Mutating an antibody Fv against a VapC toxin

The target was a bacterial VapC family toxin from a type II toxin-antitoxin system.

Target sequence: MSAYLDTHVALWLYAGETERISKRAATLINRESMLASPIVLLELEYLREVGRVAATPQTVIAELKRRVGLAIQNRSLEAIAEQALDLDWTRDVFDRLIVAQAALDGAALVTTDRTIRKHYPKAVW

Starting Fv, numbered sequentially along each chain: VH: EVQLVQSGGGLVKPGGSLRLSCAASGINLGLNYMSWVRQAPGKGLEWVSVIYDPRAIHYADSVKGRFTISRDNSKNTLYLQMNSLRAEDTAVYYCARILLTDELYLYFAYWGQGTLVTVSS VL: DIQMTQSPSSLSASVGDRVTITCRASQSIDSALNWYQQKPGKAPKLLIYAADNLQSGVPSRFSGSGSETEFTLTISSLHPDDFATYYCQQTFYANQFTFGQGTKVEIK

A model of the two together, with the target as the first chain:
């Protein structure tokens, strides 16, 4: 079974803060094939452009591929957008599309975000 | 428990060079955000440099082009190579480990004990 | 660059007093504000991170508040051990970190 990372968890893993990851999330990360939506790349670049993150998206993804086997999962953008239409509990376009892709695959999403955890049944933390 | 133990300070003439070391235990430096901060005698704290990874390094304008932050993973040690030293570089230099909050706010959680660098004729 | 201004630059207070230190940013920094304590001859020690989070092992008499441009460190009841200089720091951008000039707290 595969699981998705959101952008914040990806950055936490990248920064090496492994002791703050929950037992449940750590078990999933160690057991499953780890995936990210292509939208995570865009969110990482947005964070870099506004000055919140220094590393490039390519650097972050390459390092996480090495550490946890992370892969970018491609799906039809039209299918993701259609899945996202019902996710009216968030106005954050990045979150909405990231959750939509996990939902399209029926996959877990590793996230600390309290709103996502409240509304997405397969959110893990 | 994270420990940062510093060495490499001393007296140096203007125009000279010095390399500061910050040896870590309890973490792998190659996986962690690290910074140098300095404090001139009787003055406040001034950020010097940060390394997120080898491709994401930044410097304060006052040291850019003269100082180089790096690390040696085999020795789990952070370095600050200081070249073309000036009197105004006289300070206690601290290394620090940067952590993130859930909302990606950065903070300097652990600090080395400090190393004095004196630049004087 | 984001400038951080602390006030007061120094203060004298008695044991048991409530002490308040203010830090103002030259632009909004959301909650990217940390507080440090430094005693003479020692490294800075983290007290508060991201405006209002108390670092593990720091006494509960310390608290932080504020957001955007104005932030406050409060010591609810001053102890003799709290004689020190206090610094705020912004970390809003990943490529620049600015400290306030410091506030020296002296025991009256």
């Amino acid at each position: 079974m595969s699981a998705y990372l959101d952008t914040h968890v990806a950055l936490w893993l990248y920064a090496g803060e492994t002791e703050r990851i929950s037992k449940r999330a750590a078990t999933l990360i160690n057991r499953e094939s780890m995936l990210a939506s292509p939208i995570v790349l865009l969110e990482l670049e947005y964070l870099r452009e506004v000055g919140r993150v220094a590393a490039t998206p390519q650097t972050v993804i390459a390092e996480l591929k090495r550490r946890v086997g992370l892969a970018i999962q491609n799906r039809s953008l039209e299918a993701i957008a259609e899945q996202a239409l019902d996710l009216d509990w968030t106005r954050d376009v990045f979150d909405r599309l990231i959750v939509a892709q996990a939902a399209l695959d029926g996959a877990a999403l590793v996230t600390t975000d309290r709103t996502i955890r409240k509304h997405y049944p397969k959110a893990v933390w | 428990e994270v420990q940062l133990v510093q060495s490499g300070g001393g007296l140096v003439k203007p125009g000279g060079s010095l390399r500061l070391s910050c040896a870590a235990s309890g973490i792998n430096l190659g996986l962690n955000y690290m910074s140098w901060v300095r404090q001139a005698p009787g003055k406040g704290l001034e950020w010097v440099s940060v390394i997120y990874d080898p491709r994401a390094i930044h410097y304060a304008d006052s040291v850019k082009g003269r100082f180089t932050i790096s690390r040696d993973n085999s020795k789990n040690t952070l370095y600050l190579q200081m070249n073309s030293l000036r009197a105004e570089d006289t300070a206690v230099y601290y290394c620090a480990r940067i952590l993130l909050t859930d909302e990606l706010y950065l903070y300097f959680a652990y600090w080395g004990q400090g190393t004095l660098v004196t630049v004087s004729s | 660059d984001i400038q951080m201004t602390q006030s007061p630059s120094s203060l004298s207070a008695s044991v048991g007093d409530r002490v308040t230190i203010t830090c103002r940013a030259s632009q909004s920094i959301d909650s990217a504000l940390n507080w440090y304590q430094q005693k003479p001859g020692k490294a800075p020690k983290l007290l508060i991170y991201a405006a209002d989070n108390l670092q593990s092992g720091v006494p509960s008499r310390f608290s932080g508040s504020g957001s955007e441009t104005e932030f406050t460190l409060t010591i609810s009841s001053l102890h003799p051990d709290d004689f020190a200089t206090y610094y705020c720091q912004q970390t809003f951008y990943a490529n620049q970190f600015t400290f306030g000039q410091g506030t020296k707290v002296e025991i009256k």

Nothing here was made or assayed; all structures and binding effects are predictions.

1. The first mutant was VH L31N+N32D+L99S. L31 had packed against target R67 and made a backbone hydrogen bond with G16, N32 had grazed target A15 and G16, and L99 had rested on target E17. The mutant came out far behind the starting design, the initial baseline, in the prediction. No reliable complex emerged. Replacing both leucines with polar residues may have removed useful packing, although the individual effects could not be separated.

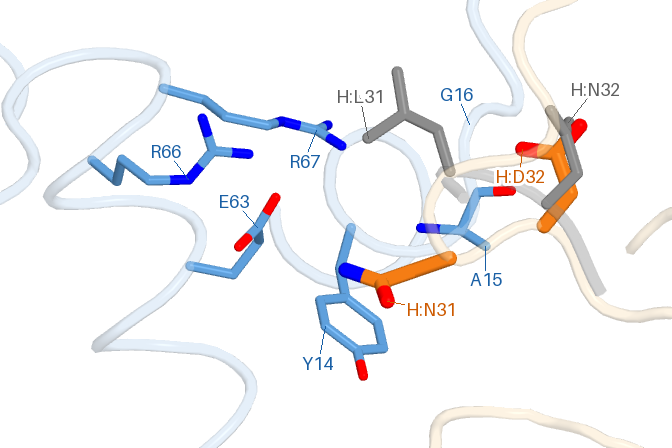
VH L31N+N32D near target A15, G16 and R67, with old side chains gray, new ones orange and target residues blue. In every panel, a dashed line is a polar contact in that particular model; the description keeps to bonds found in a majority of the models.

2. Next came VH D53L + VL F92W+A94I. D53 had hydrogen-bonded to target Y14, and F92 had brushed target G51 and R52. A94 had lain against target V53 and A54, its backbone bonded to that of G51. The combination was predicted to be strongly deleterious, and its placement was uncertain. Leucine cannot replace aspartate's side-chain hydrogen bond, and the larger VL residues may have crowded the target loop.

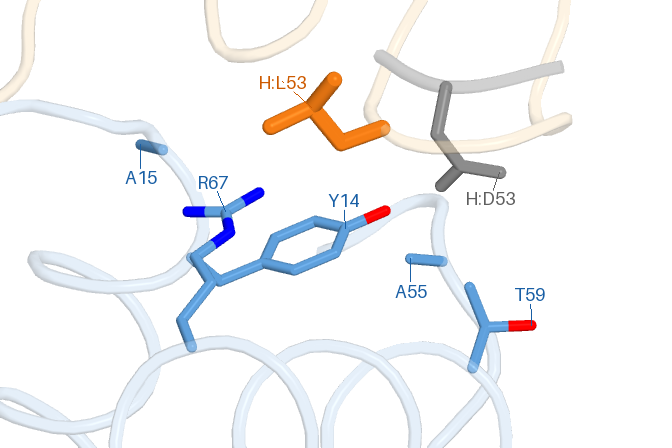
VH D53L, overlaid on the baseline pose, near target Y14, A55 and T59.

3. VH N32Q+R55S + VL A94P changed two light contacts, N32 with target A15 and G16 and R55 with target T59, along with the alanine bonded to target G51. By the model, this mutant was much less likely to bind. It had no dependable pose. Proline lacks an amide hydrogen and restricts the backbone, so it may have disturbed the pairing with G51.

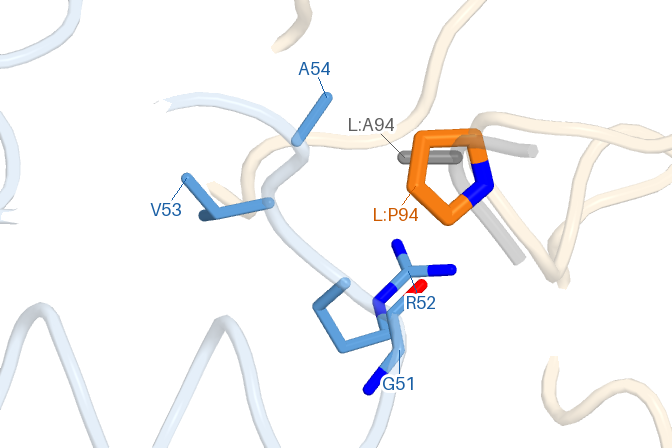
VL A94P beside target G51, R52, V53 and A54.

4. VH L104S replaced a CDR-H3 leucine that had packed against target H8 and L11 while its backbone hydrogen-bonded to R52. This mutation alone was predicted to be strongly deleterious. The model no longer settled on a binding mode. Serine retains the backbone groups but little nonpolar surface, suggesting that the leucine side chain was an anchor.

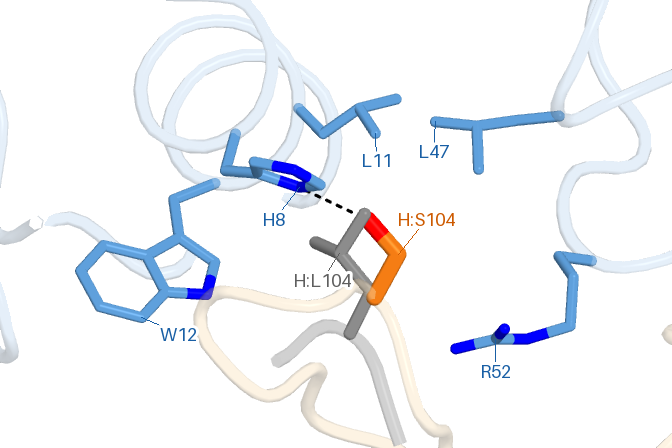
VH L104S among target H8, L11, W12, L47 and R52.

5. VH T101S removed a methyl group from a CDR-H3 residue whose backbone had hydrogen-bonded to target W12. The mutant came out far ahead in the prediction and became the baseline. S101 only skimmed target W12 and R20. VH L100 gained packing with target L11 but lost it with E17, and VH D102 stopped packing against W12. These exchanges do not readily explain the gain; perhaps the unbranched serine let the loop settle more comfortably.

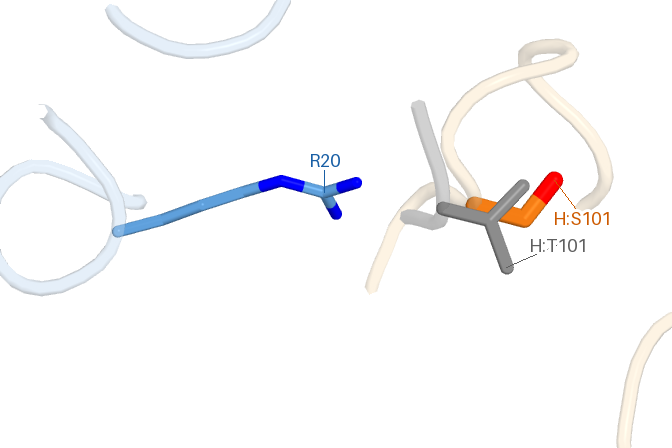
VH T101S near target R20.

6. In VH L31I+R55T + VL F92G, the residues replaced were the leucine contacting target G16 and R67, an arginine now without a persistent partner, and the phenylalanine grazing target G51 and R52. The model rated this mutant more likely to bind, and all three mutations were kept. I31 packed against G16 and R67 without the backbone bond, while T55 and G92 touched the target only lightly. VH N32 gained hydrogen bonds to the backbone of target A15 and G16, and VL Y93 lost its packing on G51. A better seating of CDR-H1 was plausible, but no single mutation could be credited.

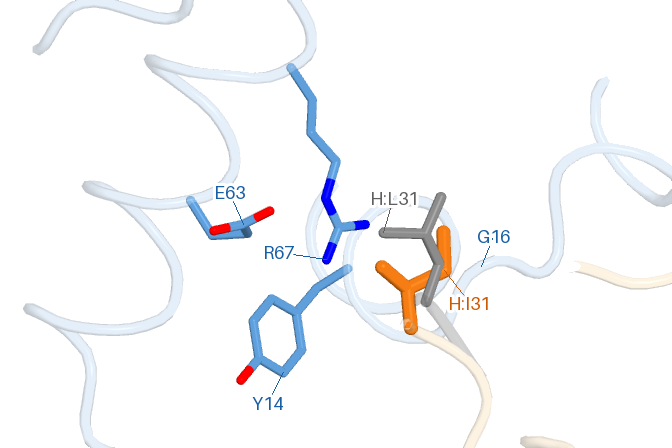
VH L31I near target Y14, G16, E63 and R67.

7. VH D53M replaced the CDR-H2 aspartate that had both packed against and hydrogen-bonded to target Y14. In the prediction it fell far behind the baseline. Methionine packed against target Y14 and E63 but made no hydrogen bond. Contacts elsewhere shifted: VH I31 and N32 engaged target G16 more, while VH N32, A56 and L100 lost interactions with target A15, A54 and W12, respectively. Nonpolar contact apparently could not replace a short polar partner for Y14, consistent with the earlier mutant containing D53L.

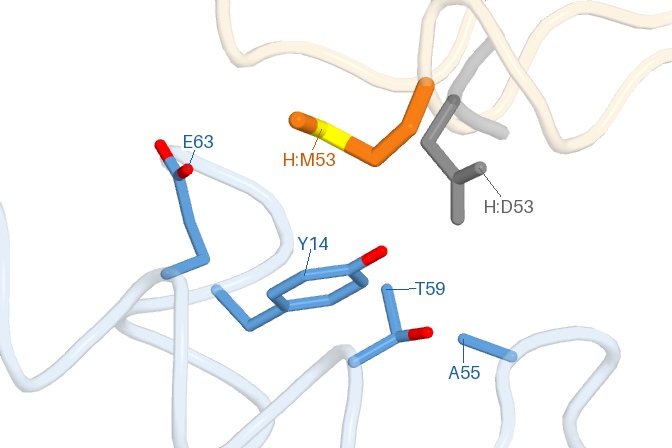
VH D53M near target Y14, A55, T59 and E63.

8. VH I31F+N32V+L104H altered the isoleucine against target G16 and R67, the asparagine bonded to the backbone of target A15 and G16, and the leucine against target H8 and L11. A strongly deleterious effect was predicted, with no trustworthy pose. Histidine, like serine, is more polar than leucine and may have suited position 104 poorly, though the CDR-H1 mutations could also have contributed.

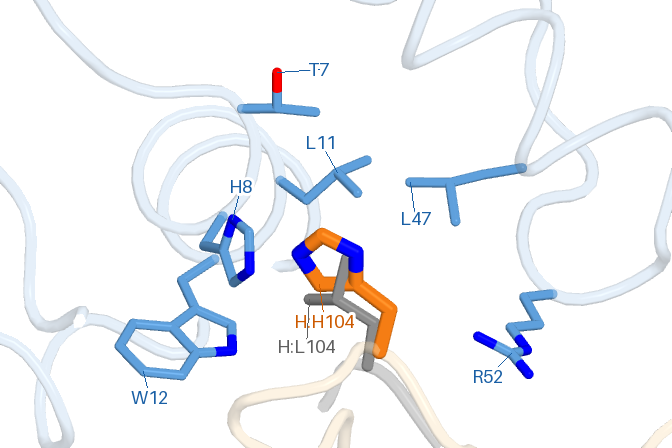
VH L104H among target H8, L11, W12, L47 and R52.

9. VH I31L+L99I + VL G92F restored two starting residues and changed the leucine lying on target E17. I31 had contacted target G16 and R67, and G92 had skirted target V50, G51 and R52. The result was far less likely to bind, by the model. L31 regained its backbone bond, I99 still packed on E17, and F92 engaged R52. VH R97 gained a salt bridge to target E17, and VH D102 and VL Y93 recovered their packing. However, VH N32 and R97 lost their hydrogen bonds to the target backbone at A15 and G16. With so many gains beside these losses, the contacts gave no clear explanation.

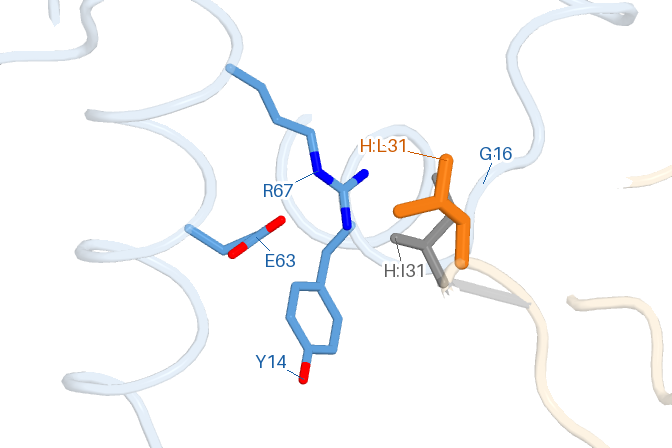
VH I31L near target Y14, G16, E63 and R67.

10. VH Y33R+L106F exchanged a tyrosine packed against target Y14 and A15 and a leucine at the fringe of target R52. The pair came out far behind in the prediction, and the complex could not be modelled reliably. A flexible, charged arginine was probably a poor substitute for an aromatic ring on this uncharged patch, although the added bulk at 106 may also have mattered.

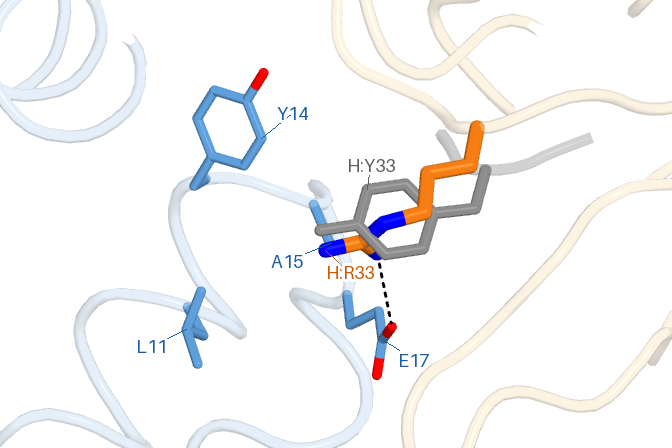
VH Y33R near target L11, Y14, A15 and E17.

11. VH N32S+H58F changed the asparagine bonded to the backbone of target A15 and G16 and a CDR-H2 histidine that had just reached target A54. Together they were predicted to be beneficial and were carried forward. S32 kept only a faint contact with A15, whereas F58 packed against A54. A nonpolar ring suits alanine's methyl group and may have supplied the gain, but neither mutation was tried alone. The N32 hydrogen bonds were evidently dispensable in this combination.

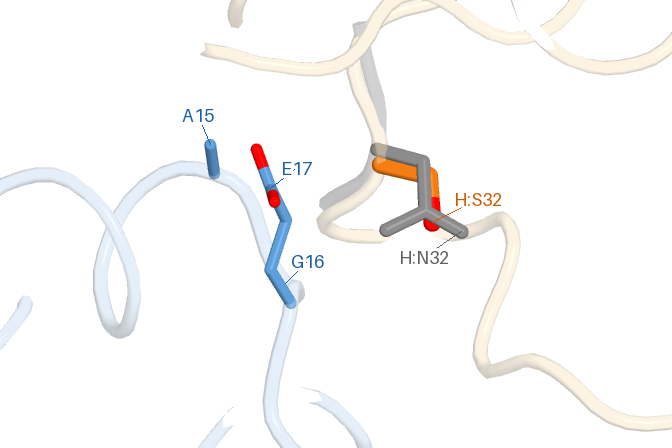
VH N32S beside target A15, G16 and E17.

12. VH L104I+Y105K+Y107S lay entirely in CDR-H3. L104 had contacted target H8, L11 and R52, Y105 had packed against R52, and Y107 had grazed target R20. The model judged this mutant much less likely to bind. I104 preserved the leucine's contacts and VH D102 gained packing on target W12, but S107 had no lasting partner and K105 put a positive charge close to R52. Repulsion in place of aromatic packing was a likely contributor.

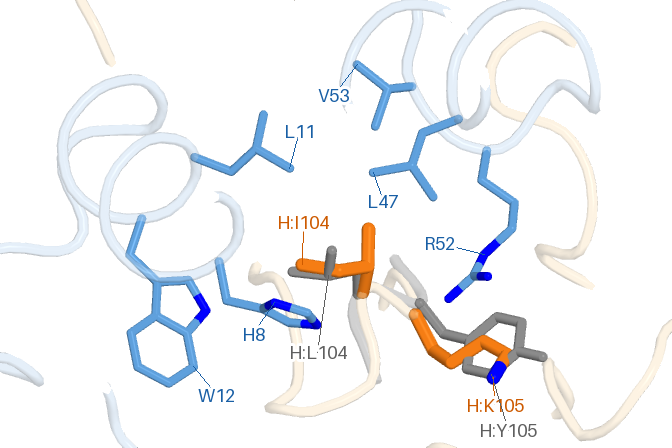
VH L104I+Y105K near target H8, L11, W12 and R52.

13. VH S32W+D102E enlarged two residues. S32 had brushed target A15, while D102 had formed a salt bridge with target R20 and a backbone hydrogen bond to H8. This mutant came out behind in the prediction. W32 found no steady contact, and E102 packed against target W12 but lost the aspartate's interactions. VH Y107 gained a hydrogen bond to R20. The extra methylene may have misplaced the carboxylate despite conserving its charge, though the tryptophan could have shared responsibility.

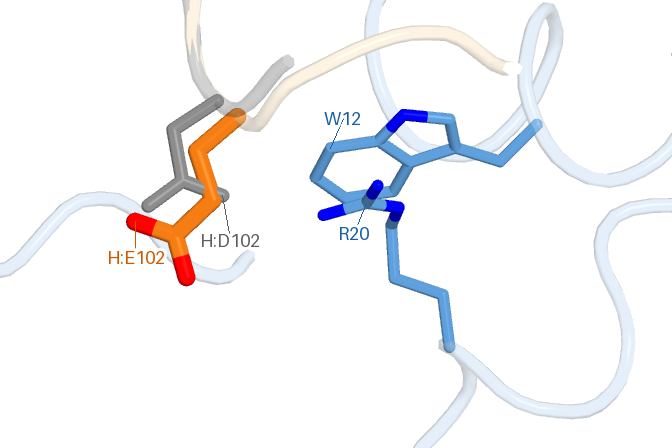
VH D102E near target W12 and R20.

14. VH Y33D+L99I + VL A94V changed the tyrosine against target Y14 and A15, the leucine against target E17, and the alanine against target G51, V53 and A54. Their combined effect was predicted to be severely deleterious. No credible pose remained. A charge at 33 or a branched side chain at 94 could have been at fault, and L99I had also appeared in an unfavorable mutant.

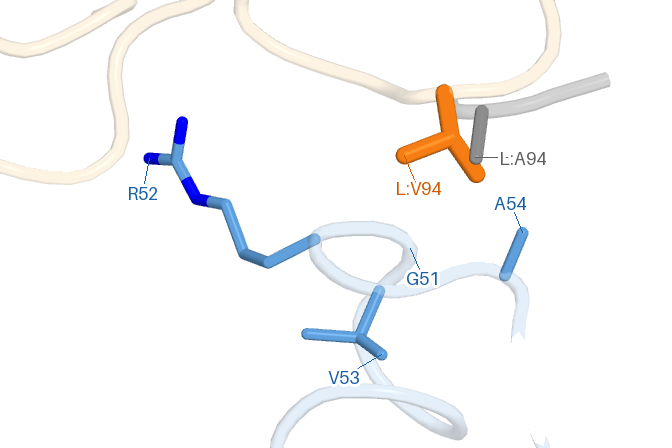
VL A94V beside target G51, R52, V53 and A54.

15. VH Y52G+S101F+D102N replaced a tyrosine packed on target A54, the serine near target W12 and R20, and the aspartate engaging target H8 and R20. By the model, binding became far less likely, and the binder's position was unresolved. Lost packing at 52, crowding at 101 and the lost charge at 102 were all plausible causes.

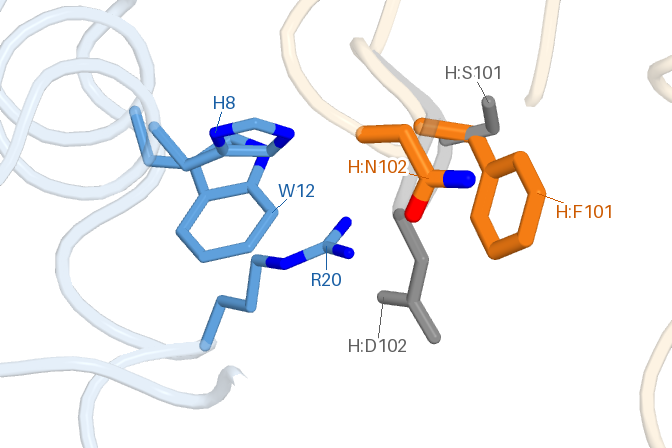
VH S101F+D102N, overlaid on the baseline pose, near target H8, W12 and R20.

The best design was mutant 11, carrying VH L31I+N32S+R55T+H58F+T101S + VL F92G. It came out far ahead of the starting design in the prediction, with a confidently modelled interface.

Final Fv: VH: EVQLVQSGGGLVKPGGSLRLSCAASGINLGISYMSWVRQAPGKGLEWVSVIYDPTAIFYADSVKGRFTISRDNSKNTLYLQMNSLRAEDTAVYYCARILLSDELYLYFAYWGQGTLVTVSS VL: DIQMTQSPSSLSASVGDRVTITCRASQSIDSALNWYQQKPGKAPKLLIYAADNLQSGVPSRFSGSGSETEFTLTISSLHPDDFATYYCQQTGYANQFTFGQGTKVEIK

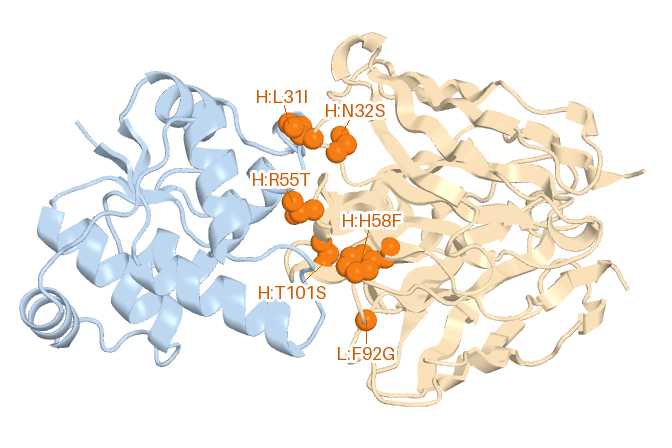
The final complex, with the target pale blue, the binder pale orange and side chains differing from the start as orange spheres.

The predictions favored an interface centered on CDR-H3. Single mutations gave the firmest guidance: a hydrophobic leucine at VH 104 against target H8 and L11, serine over threonine at VH 101, and a hydrogen-bonding aspartate at VH 53 for target Y14. Around these, VH L99 packed on target E17, VH L100 covered target L11 and W12, and VH R97 and D102 formed salt bridges with target E19 and R20, respectively. Target R52 was held by the backbone of VH E103 and L104 and by packing with VH Y105.

Combined mutations suggested, less firmly, aromatic residues at VH 33 for target Y14 and A15 and at VH 52 and 58 for target A54. They also favored isoleucine at VH 31 against target G16 and R67, and small residues at VH 32 and VL 92 and 94, with A94 pairing with the backbone of target G51. The changes to avoid, by the model, were polar residues at VH 104 and nonpolar ones at VH 53, and probably also charge at VH 33, a positive charge beside target R52, replacement of VH D102, and bulk or proline at VL 94.